# Mutating a helical minibinder against a bacterial M23 peptidase domain

Arginines, aromatic rings and exposed backbone lie close together at this site on a bacterial peptidase M23 domain-containing protein. A binder must therefore accommodate charged, polar and greasy groups on one surface. The starting point was a 75-residue minibinder with three helices.

Every structure and binding verdict here came from computation, with no experiment behind it.

Target sequence: MDGRPQYPLTRTESIACGHWDKNSQDYPYFGAPRSRNTRNHAGVDIYPAGGAGSPVKALADGVILKIAPFYTRANGEVTYGVLVDHADFVANYAELEKPEITVSAAIKQGEAIGRVSGTRQLHFELYTKGTTDWLQWYGKQPDNLLDPTDMLVKLLYPNAASPGKSDGMAAESYSKTPAN

Starting binder: GLTKEELIKKVVKDIAFDMQNYLVAESEKRGLSEEDIQKIHYEFLKKLKKELKSRKFKNDEELVDFAFDFFEKYQ

Structure prediction before any mutation:
């Protein structure tokens, strides 16, 4: 196995497409303000085309470090995070349904980690090698918290320009809704 | 402009993340189980959502300030 990372969702909108959803008020990008600017978004939100229940796959080989509640939704659904040690980096795959995998399990690239919860998004966080727990970003950005955007964009669009990048054709296409 | 429903959804989600962090810290001090945390968390969010929906606010800022004051008083 060549060990190259694999995009964690099988059918998904790009991160950039999440910014263009006029009904989205969540500001899905890394560092976006939260809670009256007292907290910053510690990862990026990715919107799979299949919505809730969409399978989430490991980017690379790894070992499961932690499985725990991430937060409880207003409707009572408990969402989960799965922290995976991928050797060169550590990743949190969050806002999942309760996963069926176990802590300390080895996982291979492309294997299922879990499924997107009723939030209909994957919240993905990236950490430096050696990280053992996910963090919350209150105030100063934690030293081991990384922006996952470029990694995910390259995995999603390996042969194309950044999905958030506008060109003449892309800009013109915004006003032309595809007809069926 | 957000609708009231959209604003409540956004504010409650923000507070839900902050509440999770608060309860995890409290669990270490008080010995709360994960089940206790989840139950407390949900009951708080349910009450907050009800308060926001039932009240009239002059503007978005007043609604947001009320929500965070409600959370602070809980703590």
């Amino acid at each position: 196995m060549d060990g190259r990372p694999q995009y964690p969702l099988t059918r998904t909108e790009s991160i950039a497409c999440g910014h263009w959803d006029k009904n989205s008020q969540d500001y899905p990008y890394f560092g976006a303000p939260r809670s009256r600017n007292t907290r910053n978004h510690a990862g990026v939100d990715i919107y799979p085309a299949g919505g809730a229940g969409s399978p989430v796959k490991a980017l690379a080989d790894g070992v499961i470090l932690k499985i725990a509640p991430f937060y409880t939704r207003a409707n009572g659904e408990v969402t989960y995070g799965v922290l995976v040690d991928h050797a060169d980096f550590v990743a949190n795959y969050a806002e999942l349904e309760k996963p069926e995998i176990t802590v300390s399990a080895a996982i291979k690239q492309g294997e299922a980690i879990g499924r997107v919860s009723g939030t209909r998004q994957l919240h993905f966080e990236l950490y430096t090698k050696g990280t053992t727990d996910w963090l919350q970003w209150y105030g100063k950005q934690p030293d081991n918290l990384l922006d996952p955007t470029d990694m995910l964009v390259k995995l999603l669009y390996p042969n194309a320009a950044s999905p958030g990048k506008s060109d003449g054709m892309a800009a013109e296409s915004y006003s032309k809704t595809p007809a069926n | 402009g957000l609708t009231k429903e959209e604003l409540i959804k956004k504010v409650v989600k923000d507070i839900a993340f902050d509440m999770q962090n608060y309860l995890v810290a409290e669990s270490e001090k008080r010995g709360l189980s994960e089940e206790d945390i989840q139950k407390i968390h949900y009951e708080f969010l349910k009450k907050l959502k009800k308060e926001l929906k039932s009240r009239k606010f002059k503007n978005d800022e007043e609604l947001v300030d009320f929500a965070f004051d409600f959370f602070e008083k809980y703590q």

Each trial mutated the parent, meaning the best binder so far, and was compared with it.

## Trial 1: F17E

Phe17, in binder helix 1, lay against the target's Arg39, Phe70 and Tyr71. With glutamate there, the modelled interface improved. Glu17 gave up Phe70, kept Tyr71 and formed a salt bridge with Arg39. Giving that arginine a polar partner probably outweighed repulsion from the target's nearby Glu95. F17E was carried forward.

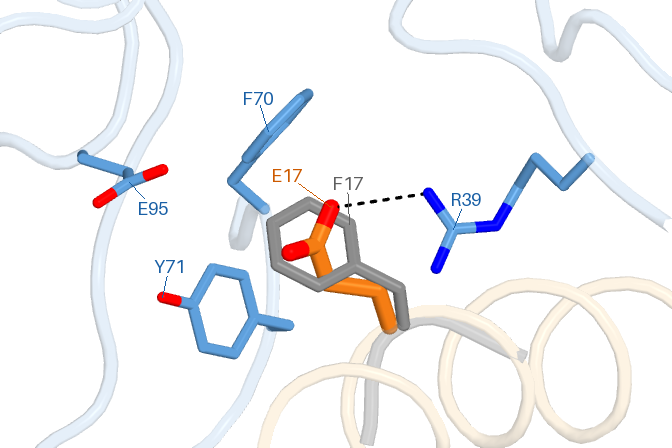
F17E beside target Arg39, Phe70, Tyr71 and Glu95, with the old side chain gray, the new one orange and target residues blue. Throughout, dashed lines are the polar contacts of just the one model drawn; the discussion ignores those that don't recur across predictions.

## Trial 2: K10R

Lys10 in helix 1 only grazed target Gln25. Arginine was predicted to be tolerated, without advantage, so the parent stayed. Arg10 hydrogen-bonded to the Gln25 backbone, but binder Asn21 lost its hydrogen bond to target Tyr138, perhaps cancelling the gain.

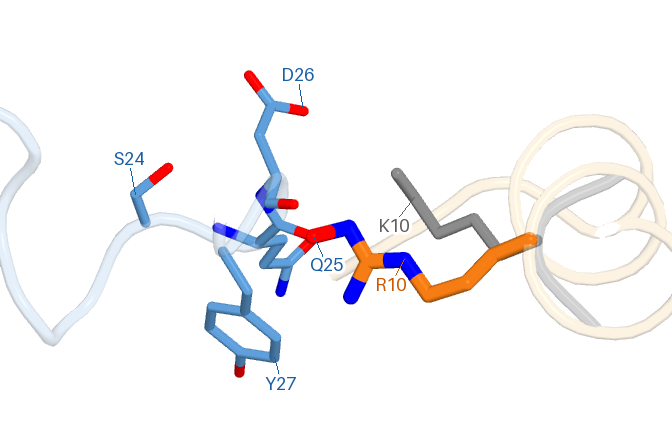
K10R with target Ser24, Gln25, Asp26 and Tyr27.

## Trial 3: E72M

Methionine replaced Glu72, a helix 3 residue salt-bridged to target Arg36. The variant matched the parent in silico and was set aside. Met72 found no lasting contact, and the bond from binder Asn21 to target Tyr138 disappeared. This salt bridge appeared dispensable.

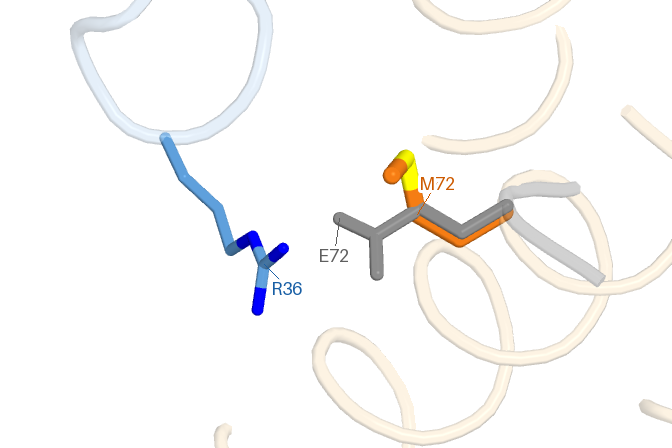
E72M with target Arg36.

## Trial 4: F68S

Phe68 in helix 3 rested on target Ser35 and Arg36. With serine, the modelled interface deteriorated sharply, and the mutation was dropped. Ser68 hydrogen-bonded to Arg36, but the Ser35 contact vanished and the binder shifted. A hydrogen bond apparently could not replace the ring's broad packing surface.

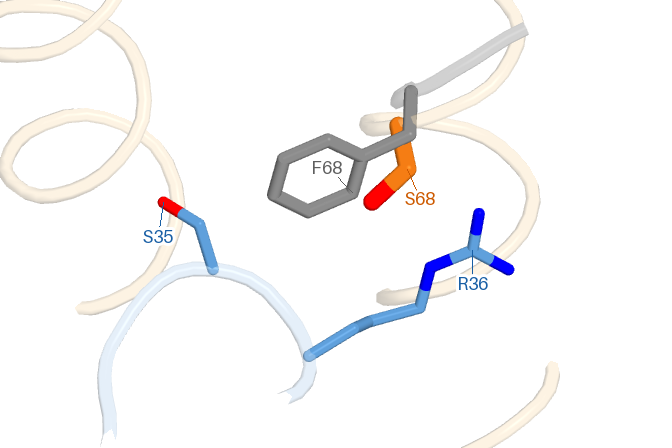
F68S with target Ser35 and Arg36.

## Trial 5: D14A and D65S

Asp14 in helix 1 touched target Arg34 and Ser35, hydrogen-bonding to the Ser35 backbone and, through its own backbone, to Arg39. Asp65 in helix 3 formed a salt bridge with target Arg36. Replacing them with alanine and serine was predicted to be severely damaging, and the parent stood. No reliable binding arrangement emerged. Removing acids beside an arginine-rich surface was a plausible cause, though the mutations' effects could not be separated.

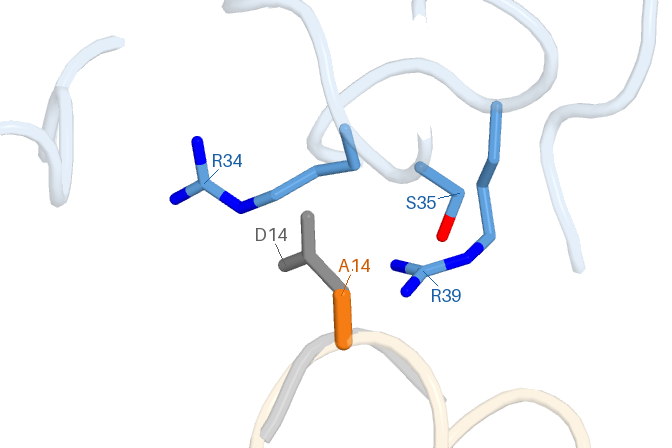
D14A overlaid on the parent's pose, with target Arg34, Ser35 and Arg39.

## Trial 6: Y42F

Tyr42 in helix 2 covered target Ala74, Asn75 and Gly76. Removing its hydroxyl was expected to neither help nor hurt, and tyrosine stayed. Phe42 made the same contacts, suggesting that the ring did the packing.

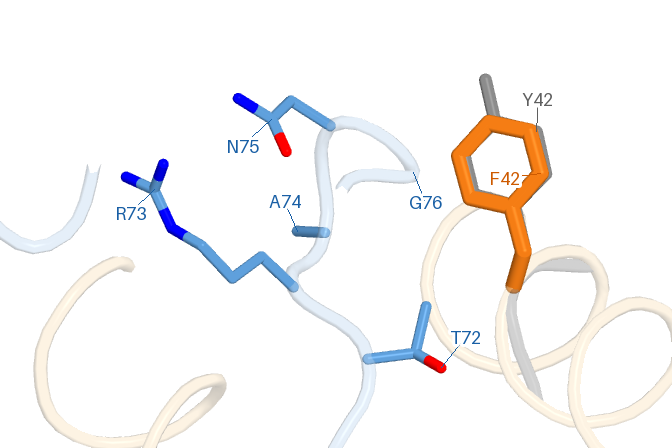
Y42F with target Thr72 through Gly76.

## Trial 7: D14W

Tryptophan replaced Asp14, the helix 1 neighbour of target Arg34, Ser35 and Arg39. The variant was expected to be a far weaker binder and was discarded. It could not be placed on the target with confidence. Bulk may have contributed, but loss of the aspartate's hydrogen bonding would also fit trial 5.

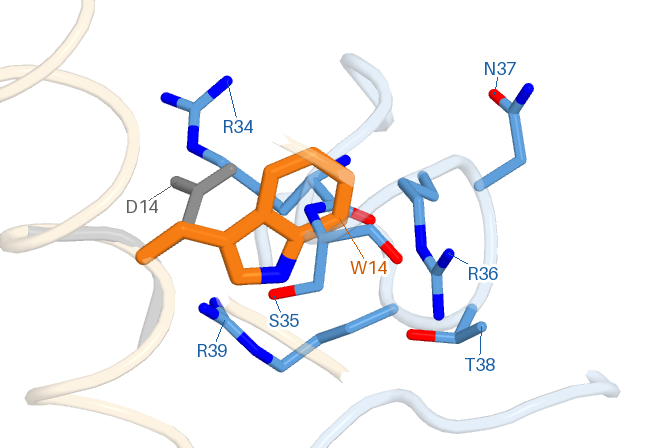
D14W overlaid on the parent's pose, with target Arg34 through Arg39.

## Trial 8: Q38N and F68W

Gln38 in helix 2 touched target Val78, while Phe68 met target Ser35 and Arg36. The double mutant performed like the parent in silico and was not kept. Asn38 and Trp68 retained those partners. Binder Leu45 gained contact with target Thr72, but binder Ala16 and His41 left target Tyr71, and the Asp14 backbone lost its bond to target Arg39. Another large ring seemed acceptable at position 68.

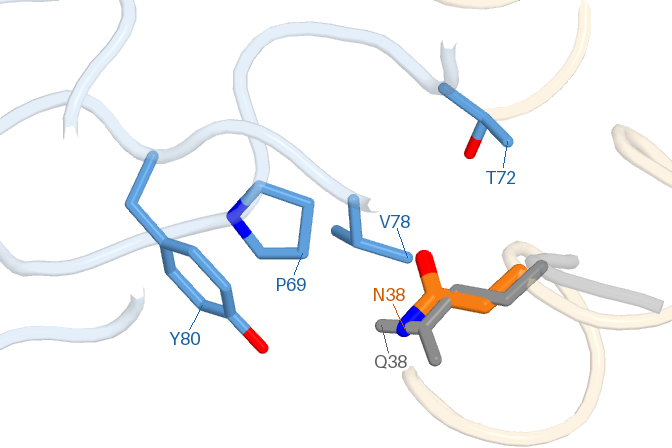
Q38N with target Pro69, Thr72, Val78 and Tyr80.

## Trial 9: K10R and E17Q

In helix 1, Lys10 skimmed target Gln25, and Glu17 paired with target Arg39 near Glu95. Together the mutations were predicted to be neutral, leaving the parent in place. Arg10 leaned on Gln25, while Gln17 hydrogen-bonded to Arg39 and still touched target Tyr71. Since K10R alone had changed little, position 17 probably needed polarity more than charge, with relief from Glu95 perhaps offsetting the lost salt bridge.

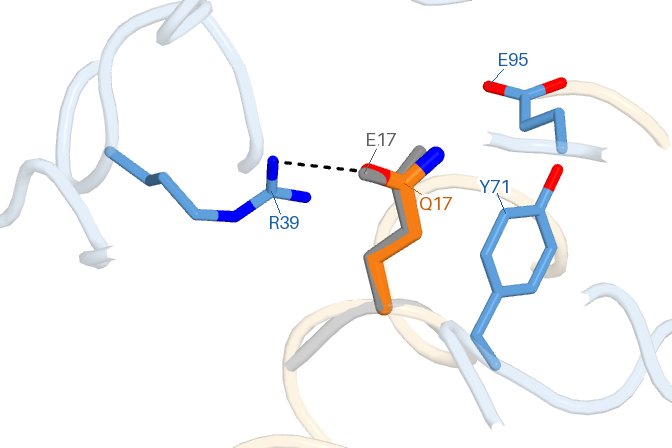
E17Q with target Arg39, Tyr71 and Glu95.

## Trial 10: L2D

Leu2, in the binder's opening loop, contacted target Gln25. With aspartate the modelled interface held level, and leucine was retained. Asp2 scarcely reached Gln25, while binder Leu45 picked up target Arg73. The loop contact seemed to matter little.

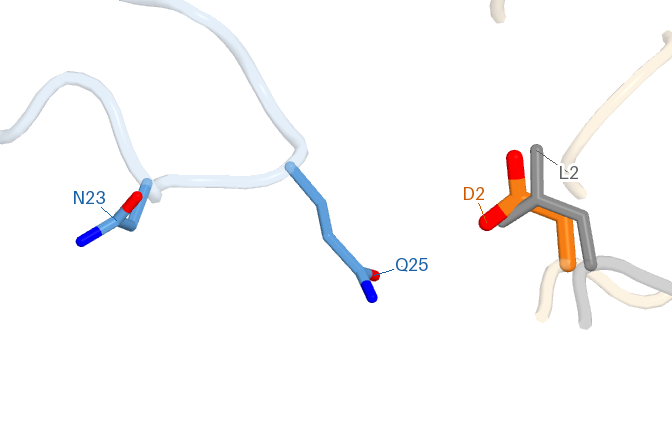
L2D with target Asn23 and Gln25.

## Trial 11: K49L and F68W

Lys49 in helix 2 brushed target Ala74, and Phe68 sat against target Ser35 and Arg36. The pair was predicted to be tolerated but offered no gain, so it was left behind. Leu49 remained peripheral, and Trp68 preserved the ring's contacts. As in trial 8, binder Asp14 lost its bond to target Arg39 and binder His41 left target Tyr71, possibly to accommodate tryptophan.

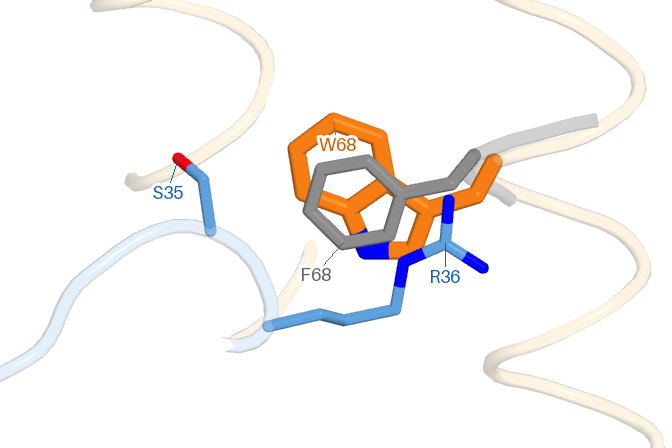
F68W with target Ser35 and Arg36.

## Trial 12: K49R

Arginine replaced Lys49, at the fringe of target Ala74. Predicted binding was essentially unchanged, and the parent remained. Arg49 hardly touched Ala74 either, suggesting a position too remote to contribute much.

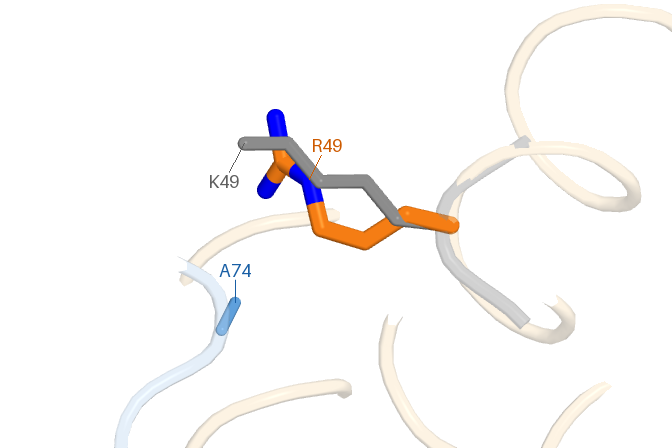
K49R with target Ala74.

## Trial 13: A16V

Ala16 in helix 1 nestled against target Tyr71. The valine variant underperformed in silico by a wide margin and was rejected. Val16 still touched Tyr71, so the contacts did not explain the drop. Its branched side chain may have crowded the site or suited the helix less well.

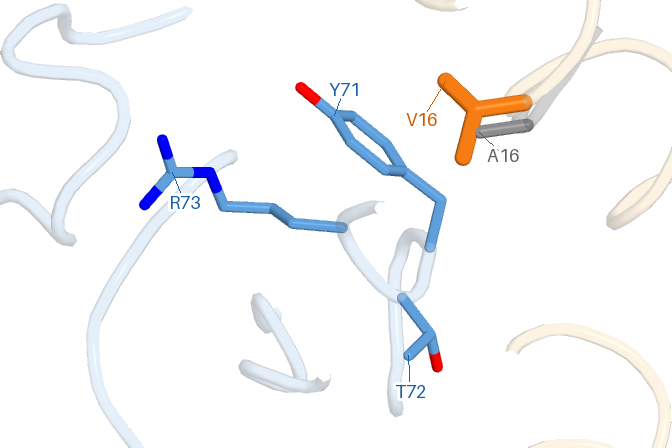
A16V with target Tyr71, Thr72 and Arg73.

## Trial 14: Q38A and H41Q

In helix 2, Gln38 met target Val78, and His41 lay against target Tyr71 and Thr72. The double mutant outperformed the parent in silico and replaced it. Ala38 only grazed Thr72 and Val78, whereas Gln41 touched Thr72 and hydrogen-bonded to its backbone. Binder Gln20 also gained a hydrogen bond to the backbone of target Pro69. Satisfying these backbone groups may have driven the gain, but neither mutation was tested alone.

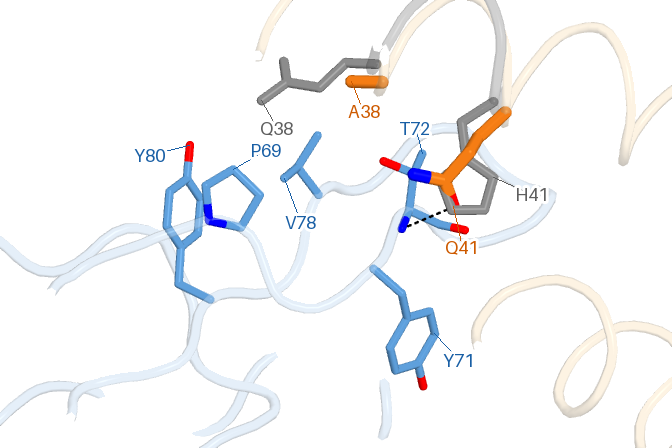
H41Q and Q38A with target Pro69, Tyr71, Thr72, Val78 and Tyr80.

## Trial 15: Q20R and F68Y

Gln20 in helix 1 bonded to the target's Pro69 backbone and touched Phe70 and Tyr71, while binder Phe68 covered target Ser35 and Arg36. The combination was expected to hurt and was not adopted. Arg20 and Tyr68 kept those interactions, and Arg20 added packing against Pro69. The contacts thus offered no clear explanation, and neither mutation could be blamed individually.

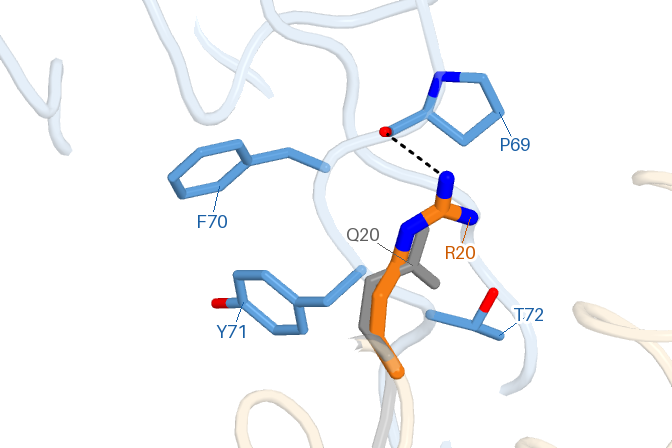
Q20R with target Pro69 through Thr72.

## The design carrying F17E, Q38A and H41Q

The best design came from trial 14. Its interface was modelled with confidence, and it far outperformed the starting binder in silico.

Final binder: GLTKEELIKKVVKDIAEDMQNYLVAESEKRGLSEEDIAKIQYEFLKKLKKELKSRKFKNDEELVDFAFDFFEKYQ

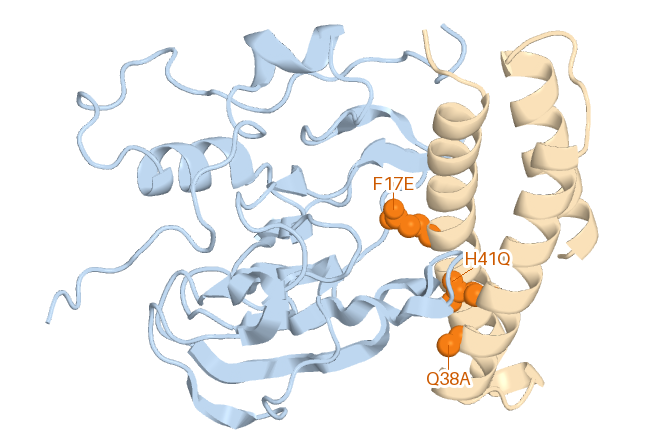
The final complex, with the target pale blue, the binder pale orange and side chains that differ from the start as orange spheres.

## What this target wants from a binder

The predictions favored acidic or polar side chains on helix 1, facing target Ser35 and Arg39. These were aspartate at binder position 14, glutamate or probably glutamine at 17, and Asp18, which bridged to Arg39 but was never varied. On helix 3, they favored a large ring at 68, phenylalanine or tryptophan, against target Ser35 and Arg36.

Along target Pro69 to Gly76, the preferred binder offered a small Ala16, an aromatic ring at 42, and backbone hydrogen bonds from Gln20 and Gln41, the latter introduced together with Ala38. Binder positions 2, 10, 49 and 72 were indifferent to the substitutions tried. The models argued against replacing Asp14, putting valine at 16, shrinking Phe68 to serine, or combining Arg20 with Tyr68.